# Substitutions in a nanobody against a carrier domain-containing protein

The target was a carrier domain-containing protein from a Gemmatimonadota bacterium.

Target sequence (possibly one domain): MSDIFEKLIPIFRNVFDDDELIINETTNAEDIDEWDSLAHIRLVISIEKVFELRFTTDEISNLANVGDMAKLIMKKQTSG

Starting nanobody, numbered sequentially: QVQLQESGGGLVQAGGSLRLSCAASGSTSGILLMGWYRQAPGKEREFVAGILGGGMTTYADSVKGRFTISRDNDTVYLQMNSLKPEDTAVYYCAAIDESGLHSEDLFNYWGQGTQVTVSS

This is the structural model for those sequences.
């Protein structure tokens, strides 16, 4: 979990162009104004690249917060 | 293959409203995002609005507060209120599917376009 979170931080900071961005497991689109539908897609693409995994369209559409992202990443890393 | 068909364009006076529709058909289960672009004569095509399968939206700054995107299954709507002459353009429906997600362009399906003309 902590290793996943440490890799998510620079992904978020790069996508939102904010080197001081702070995220936690409850952070969601209401917390970050720039987190709209296109930014959501860019986050997912970056996560797929960094973690070398692939999400389905249903999984992408149903991610609600950073904690959900981390849990899904962990699930895909351990099932493979 | 996905086909996108726009409808609802037309002529309207400034301050008026129009509602555009885009119906998707074919292999639609893989569509992640549907949205709208527009292109005025002599200008580059620009993004207008998009909606993700989970309901998350995005809007261009020039249309925020005036346009509302919504989705019902495989049909996406663009409610355009308080229209200005500057909104005159051909409006294109566009979609991202799984293959577009991993491509540089993202949007890999396009409709033929519907003309919106706002007179002063």
């Amino acid at each position: 979990m902590s290793d996943i979170f440490e890799k998510l931080i620079p992904i978020f900071r790069n996508v939102f162009d904010d080197d001081e961005l702070i995220i936690n497991e409850t952070t969601n689109a209401e917390d970050i104004d720039e987190w709209d539908s296109l930014a959501h897609i860019r986050l997912v693409i970056s996560i797929e690249k960094v973690f070398e995994l692939r999400f389905t369209t249903d999984e992408i559409s149903n991610l609600a917060n950073v904690g959900d992202m981390a849990k899904l990443i962990m699930k895909k890393q351990t099932s493979g | 293959q996905v086909q996108l068909q726009e409808s609802g364009g037309g002529l309207v006076q400034a301050g008026g409203s129009l509602r555009l529709s885009c119906a998707a058909s074919g292999s639609t289960s893989g569509i992640l995002l549907m949205g709208w672009y527009r292109q005025a004569p002599g200008k580059e095509r620009e993004f207008v609005a998009g909606i993700l399968g989970g309901g998350m939206t995005t809007y261009a700054d020039s249309v925020k507060g005036r346009f509302t995107i919504s989705r019902d299954n495989d049909t996406v709507y663009l409610q355009m209120n308080s229209l200005k002459p500057e909104d005159t353009a051909v409006y294109y429906c566009a979609a991202i599917d799984e293959s577009g997600l991993h491509s540089e362009d993202l949007f890999n399906y396009w409709g033929q376009g519907t003309q919106v003309t706002v007179s002063s």

All structures and effects on binding were predicted by computer rather than measured.

## 1. G53Y

Nanobody G53, in CDR2, only grazed target S61. With G53Y, predicted binding was essentially unchanged, and the starting design was kept. The tyrosine also just brushed S61, so its ring apparently found nothing useful to rest against.

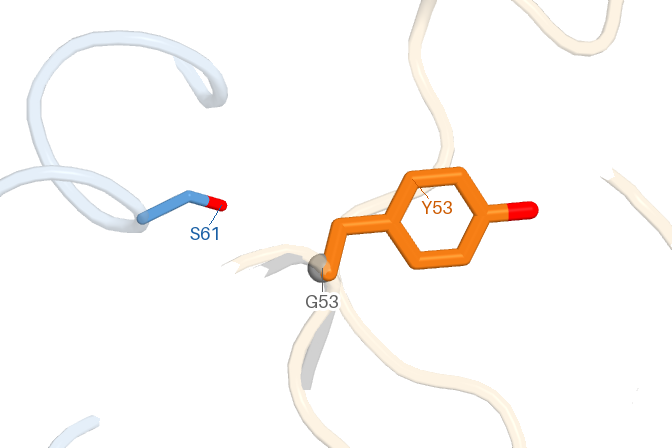
G53Y near target S61, with the old side chain gray, the new one orange and target residues blue. The close-ups each come from a single predicted structure, whose polar contacts are dashed; only those that persist from model to model count as bonds in the text.

## 2. E98R

In CDR3, E98 made marginal contact with target F55 and T56. The E98R candidate was expected to be a stronger binder and became the best design so far.

The arginine formed a salt bridge with target E48 and a hydrogen bond to the F55 backbone. Reversing the charge near E48 probably outweighed the cost of approaching the positive target R54. Elsewhere, nanobody H102 gained contact with target I45, while nanobody L33 lost target I41.

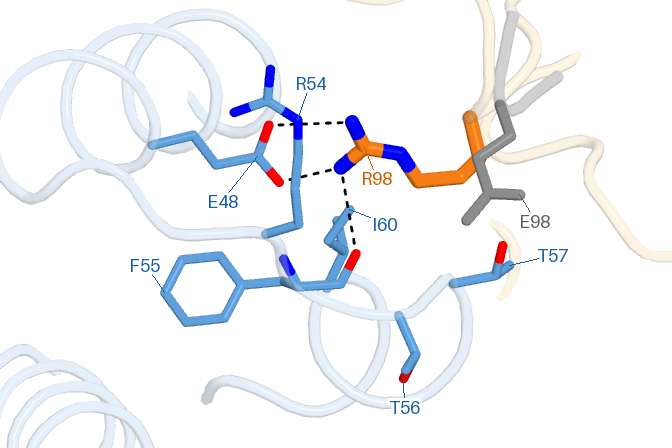
E98R with target E48, R54, F55 and T56.

## 3. L33D

CDR1 residue L33 rested against target S37. L33D was strongly disfavored by the calculation and was dropped.

The aspartate hydrogen-bonded to S37 and touched target I41, but nanobody T57 and T58 lost their hydrogen bonds to target S37 and D36, respectively. Burying a charge and disturbing CDR2 likely cost more than the new bond returned.

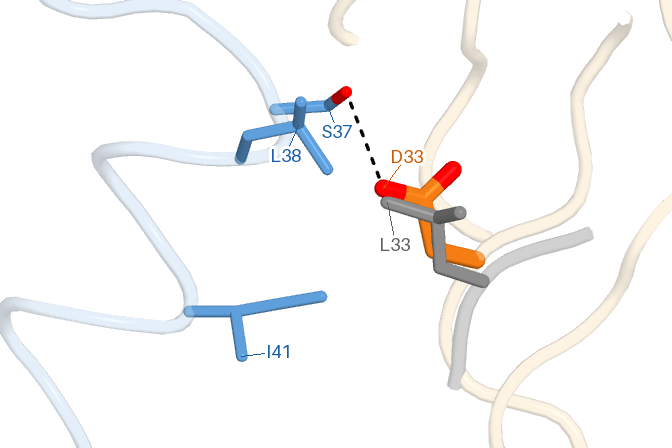
L33D with target S37, L38 and I41.

## 4. L52H and S99D

L52 in CDR2 lay against target S37, H40 and I41, whereas S99 in CDR3 had no lasting target contact. Together, L52H and S99D were predicted to strengthen binding, and both were carried forward with E98R.

The histidine retained S37 and H40 but not I41, and D99 still had no steady partner. A polar ring may suit that serine and histidine surface, but the contacts offered no clear explanation, and neither substitution was tested alone.

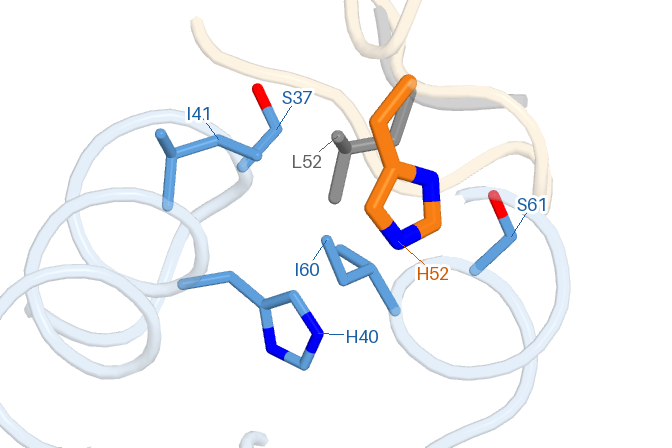
L52H with target S37, H40 and I41.

## 5. G54F

G54 in CDR2 lightly brushed target S61. Predicted binding was much weaker with G54F, so the glycine stayed. The candidate could not be placed reliably on the target. The loop may need glycine's small size or its unusual backbone freedom.

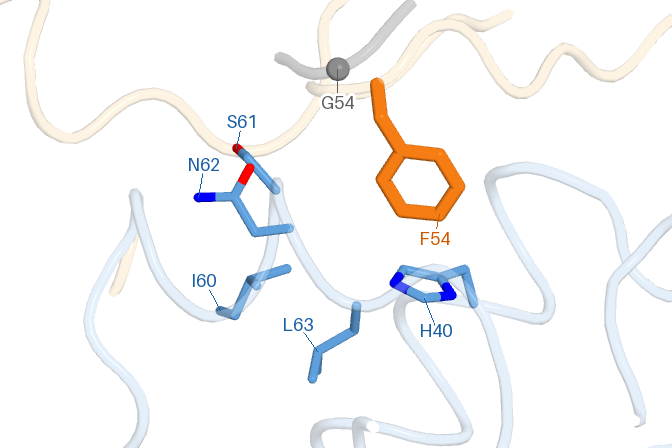
G54F with target H40, I60, S61 and L63.

## 6. G53Y

Nanobody G53 still skimmed target S61 when G53Y was tried again, now alongside E98R, L52H and S99D. This time it was predicted to weaken binding greatly, and it was discarded.

The tyrosine reached target T57, but nanobody T58 lost its hydrogen bonds to target S37 and L38. With histidine now at the adjacent position 52, CDR2 may have accommodated the ring differently. A substitution that is neutral in one design need not be neutral in another.

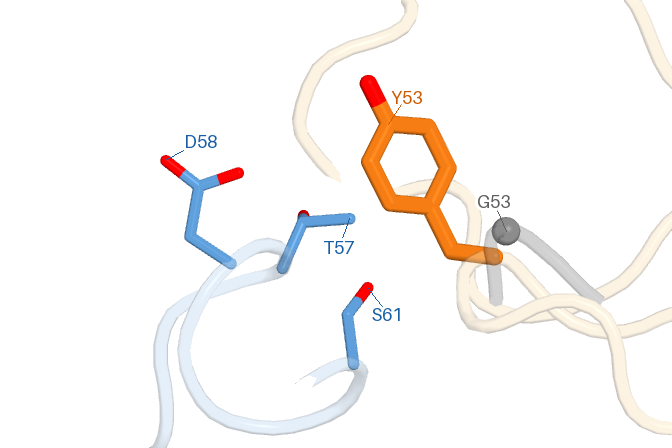
G53Y with target T57, D58 and S61.

## 7. L101V

L101 in CDR3 leaned on I45, part of a target helix. The calculation heavily disfavored L101V, and leucine was retained. Valine still touched I45, and contacts were even gained elsewhere, so the contacts did not explain the result. The shorter, beta-branched side chain may have fitted less snugly.

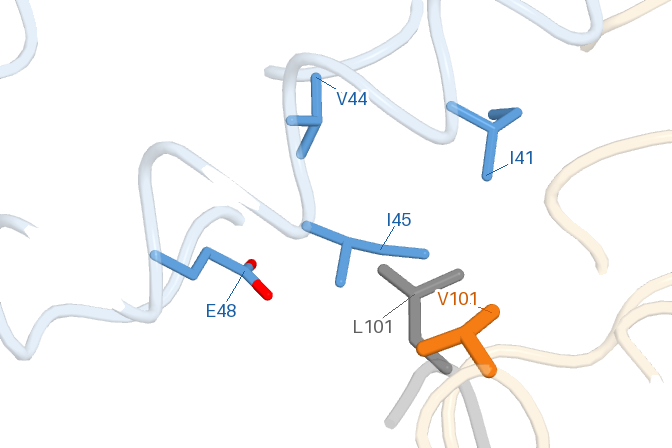
L101V with target I41, V44, I45 and E48.

## 8. G54D

G54D put an acid in place of the CDR2 glycine that grazed target S61. The candidate was expected to be a far weaker binder and was set aside. No dependable complex emerged. Since aspartate and phenylalanine fared alike despite their different chemistry, losing glycine was plausibly the shared problem.

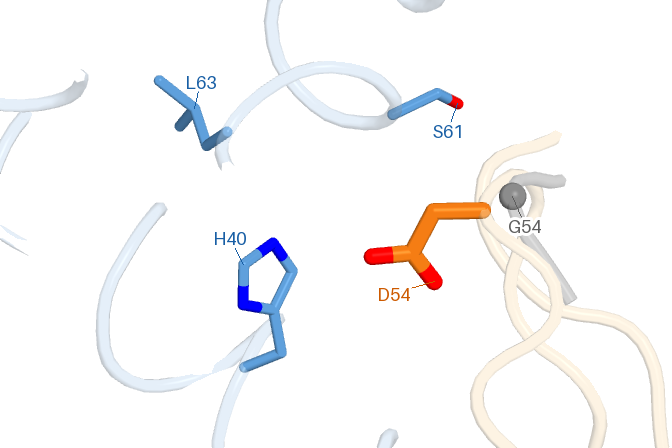
G54D with target H40, S61 and L63.

## 9. T58W

CDR2 residue T58 touched target D36 and L38, and hydrogen-bonded to the S37 side chain and the S37 and L38 backbone. T58W made predicted binding much weaker and was not kept. The nanobody's placement became uncertain. Tryptophan lacks threonine's hydroxyl and was probably too bulky for this site at the start of a target helix.

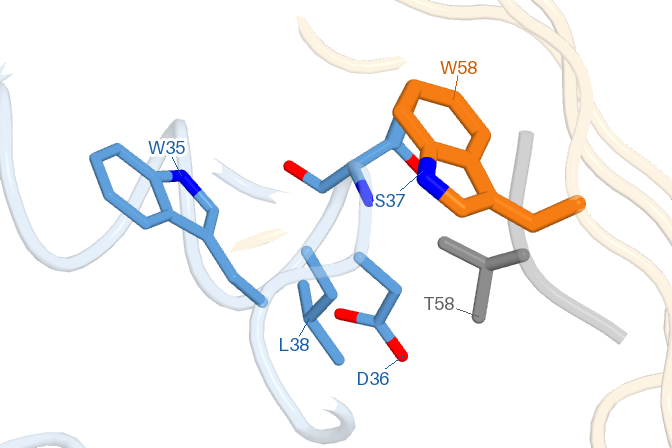
T58W with target W35, D36, S37 and L38.

## 10. L33H and G54A

Nanobody L33 contacted target S37, and nanobody G54 scarcely reached target S61. The combination of L33H and G54A was disfavored by the calculation, and neither was adopted.

The histidine hydrogen-bonded to S37 and touched target L38, while the alanine settled against S61. However, nanobody M56 and T58 lost their packing against target H40 and L38, respectively. Those losses may have outweighed the gains, though the effects of the two substitutions could not be separated.

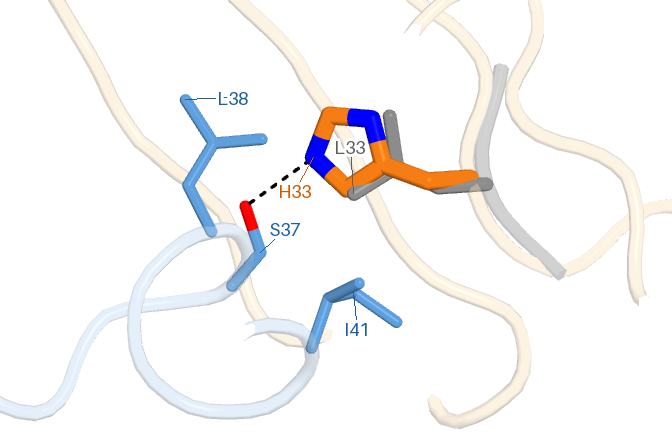
L33H with target S37, L38 and I41.

## 11. T58S

T58S removed a methyl group from the nanobody threonine that lay against target D36 and L38 and hydrogen-bonded to S37 and L38. Predicted binding was stronger, making this the best design so far.

Serine gave up the packing against L38 but preserved the hydrogen bonds. It also bonded to D36 and, through its own backbone, to S37, while nanobody I96 gained contact with target I41. The smaller side chain probably let the hydroxyl settle more comfortably at the helix start, where backbone groups are free to take partners.

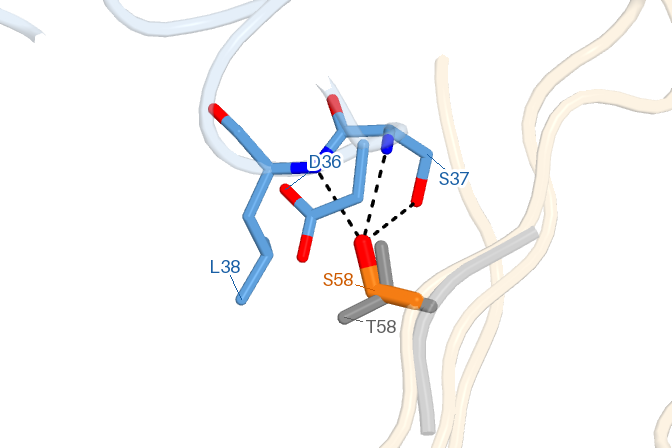
T58S with target D36, S37 and L38.

## 12. L101F

L101F replaced the CDR3 leucine that rested on target I45. It was predicted to weaken binding sharply and was rejected. Phenylalanine held no consistent contact with the target. Taken with the valine result, this suggested that the position depended on leucine's shape as well as its hydrophobicity.

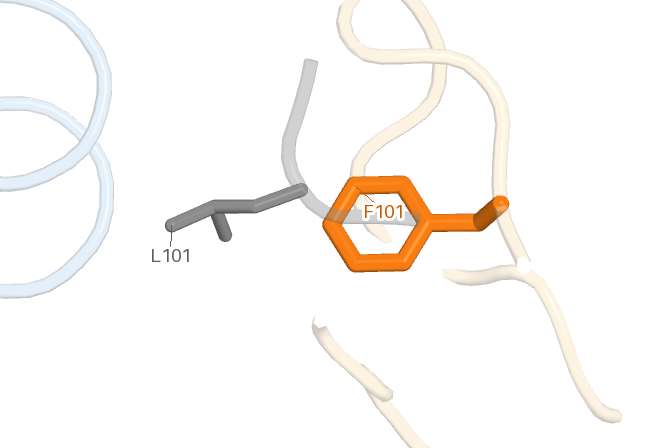
L101F, with the old nanobody overlaid on the new pose.

## 13. L33V and F107L

L33 in CDR1 sat against target S37, and F107 in CDR3 against target L38. With L33V and F107L, the candidate was expected to be a much weaker binder, so both original residues stayed.

Valine touched target I41 instead of S37, and L107 had no stable partner. Nanobody I96 lost I41, and the backbone of nanobody S58 lost its bond to S37. The smaller side chains may have loosened the fit along this helix, although either could have been responsible.

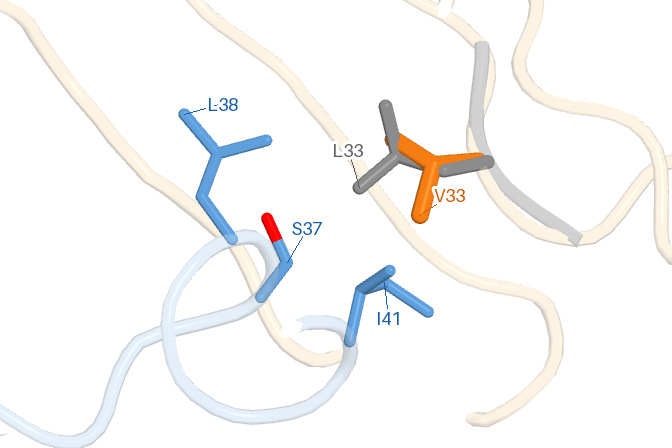
L33V with target S37, L38 and I41.

## 14. L32R

CDR1 residue L32 nestled among target I41, T57 and I60. The calculation strongly disfavored L32R, which went no further. No trustworthy bound arrangement was found, probably because a long, charged side chain was poorly suited to this largely nonpolar patch.

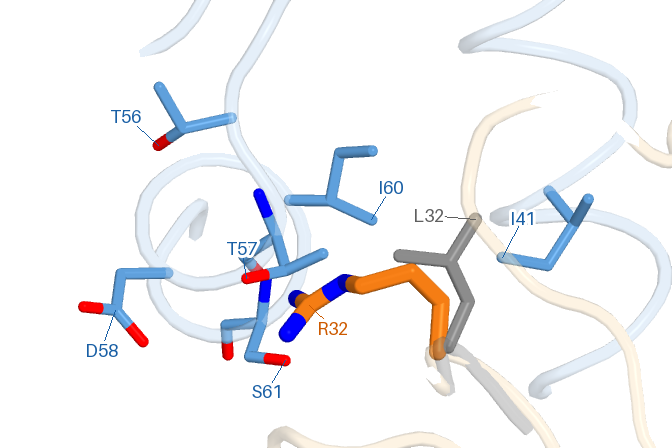
L32R overlaid on the earlier design's pose, with target I41, T57 and I60.

## 15. R98E and F107M

Nanobody R98 paired with target E48 and bonded to the F55 backbone, while nanobody F107 touched target L38. Predicted binding became far weaker with R98E and F107M, and both were dropped.

The complex could not be modelled with confidence. Restoring glutamate presumably forfeited the salt bridge, consistent with candidate 2, but losing the aromatic ring may also have contributed.

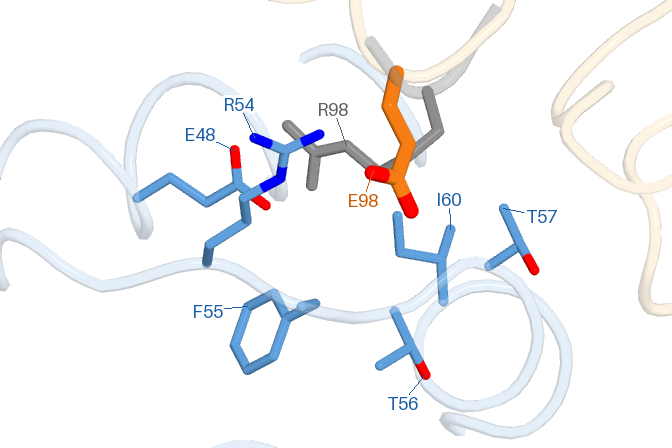
R98E overlaid on the earlier design's pose, with target E48, R54 and F55.

## 16. G50I and T57V

In the nanobody's CDR2, G50 grazed target S37, and T57 shared a backbone-to-backbone hydrogen bond with it. G50I and T57V together were predicted to weaken binding greatly and were not retained. The candidate had no well-defined position on the target. Isoleucine may have crowded S37, but the valine's part remained unknown.

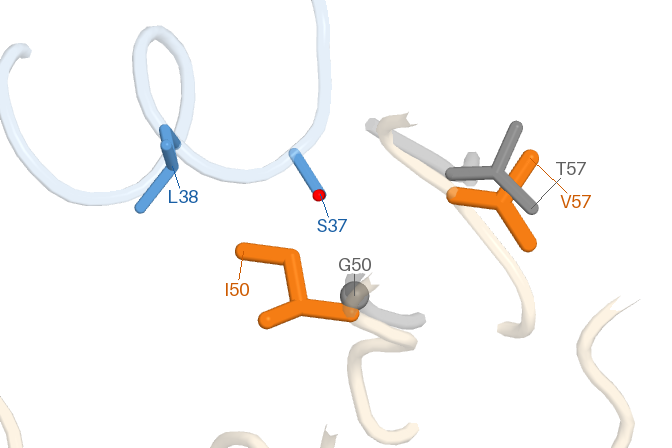
T57V and G50I with target S37 and L38.

## 17. T57N

T57N changed the nanobody threonine whose backbone bonded to that of target S37. This candidate was expected to be a weaker binder, and threonine stayed. The backbone bond survived, leaving the result unexplained by contacts. Threonine's side chain may help maintain the local shape of CDR2.

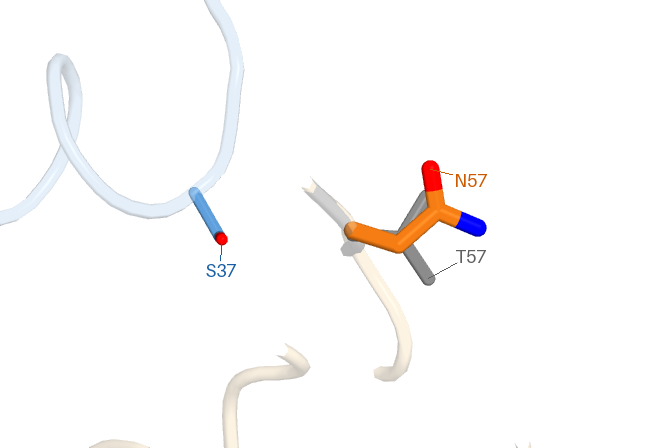
T57N with target S37.

## The final design

Candidate 11 was the best overall, carrying L52H, T58S, E98R and S99D. Its predicted binding was much stronger than that of the starting nanobody, and its interface was modelled with confidence.

Final sequence: QVQLQESGGGLVQAGGSLRLSCAASGSTSGILLMGWYRQAPGKEREFVAGIHGGGMTSYADSVKGRFTISRDNDTVYLQMNSLKPEDTAVYYCAAIDRDGLHSEDLFNYWGQGTQVTVSS

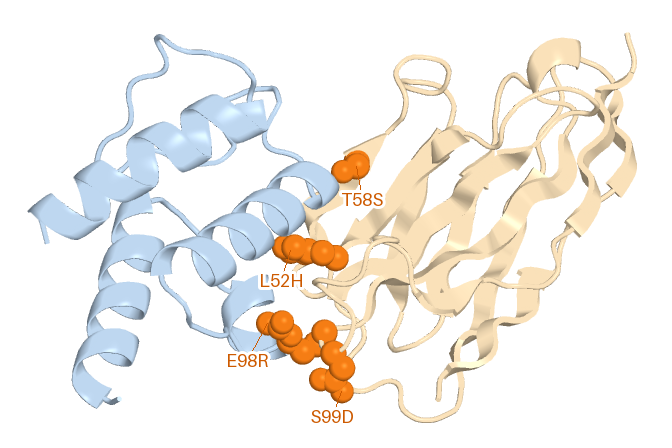
The final complex, with the target pale blue, the nanobody pale orange and side chains that differ from the start as orange spheres.

## What this target wants from a binder

The predictions favored a close, polar fit around target D36, S37 and L38. Nanobody position 58 did best with serine's small, hydroxyl-bearing side chain, beside a threonine at 57 bonding through its backbone. Nanobody M56 covered target W35 to S37 and joined H52 against target H40, though H52 was favored only in combination with D99.

Hydrophobic contacts carried much of the remaining modelled interface. Nanobody L32 met target I41, T57 and I60, nanobody I96 and L101 met target I41 and I45 respectively, and nanobody F47 and F107 met target L38. Target E48 was served by an arginine at nanobody position 98 and a hydrogen bond from H102.

The predictions disfavored arginine at nanobody position 32, aspartate at 33, tryptophan at 58, and valine or phenylalanine at 101. Every candidate that replaced nanobody L33, G50, G54 or F107 was also disfavored, although G50 and F107 were never changed alone. New contacts generally did not pay when they came at the expense of the hydrogen bonds around target S37.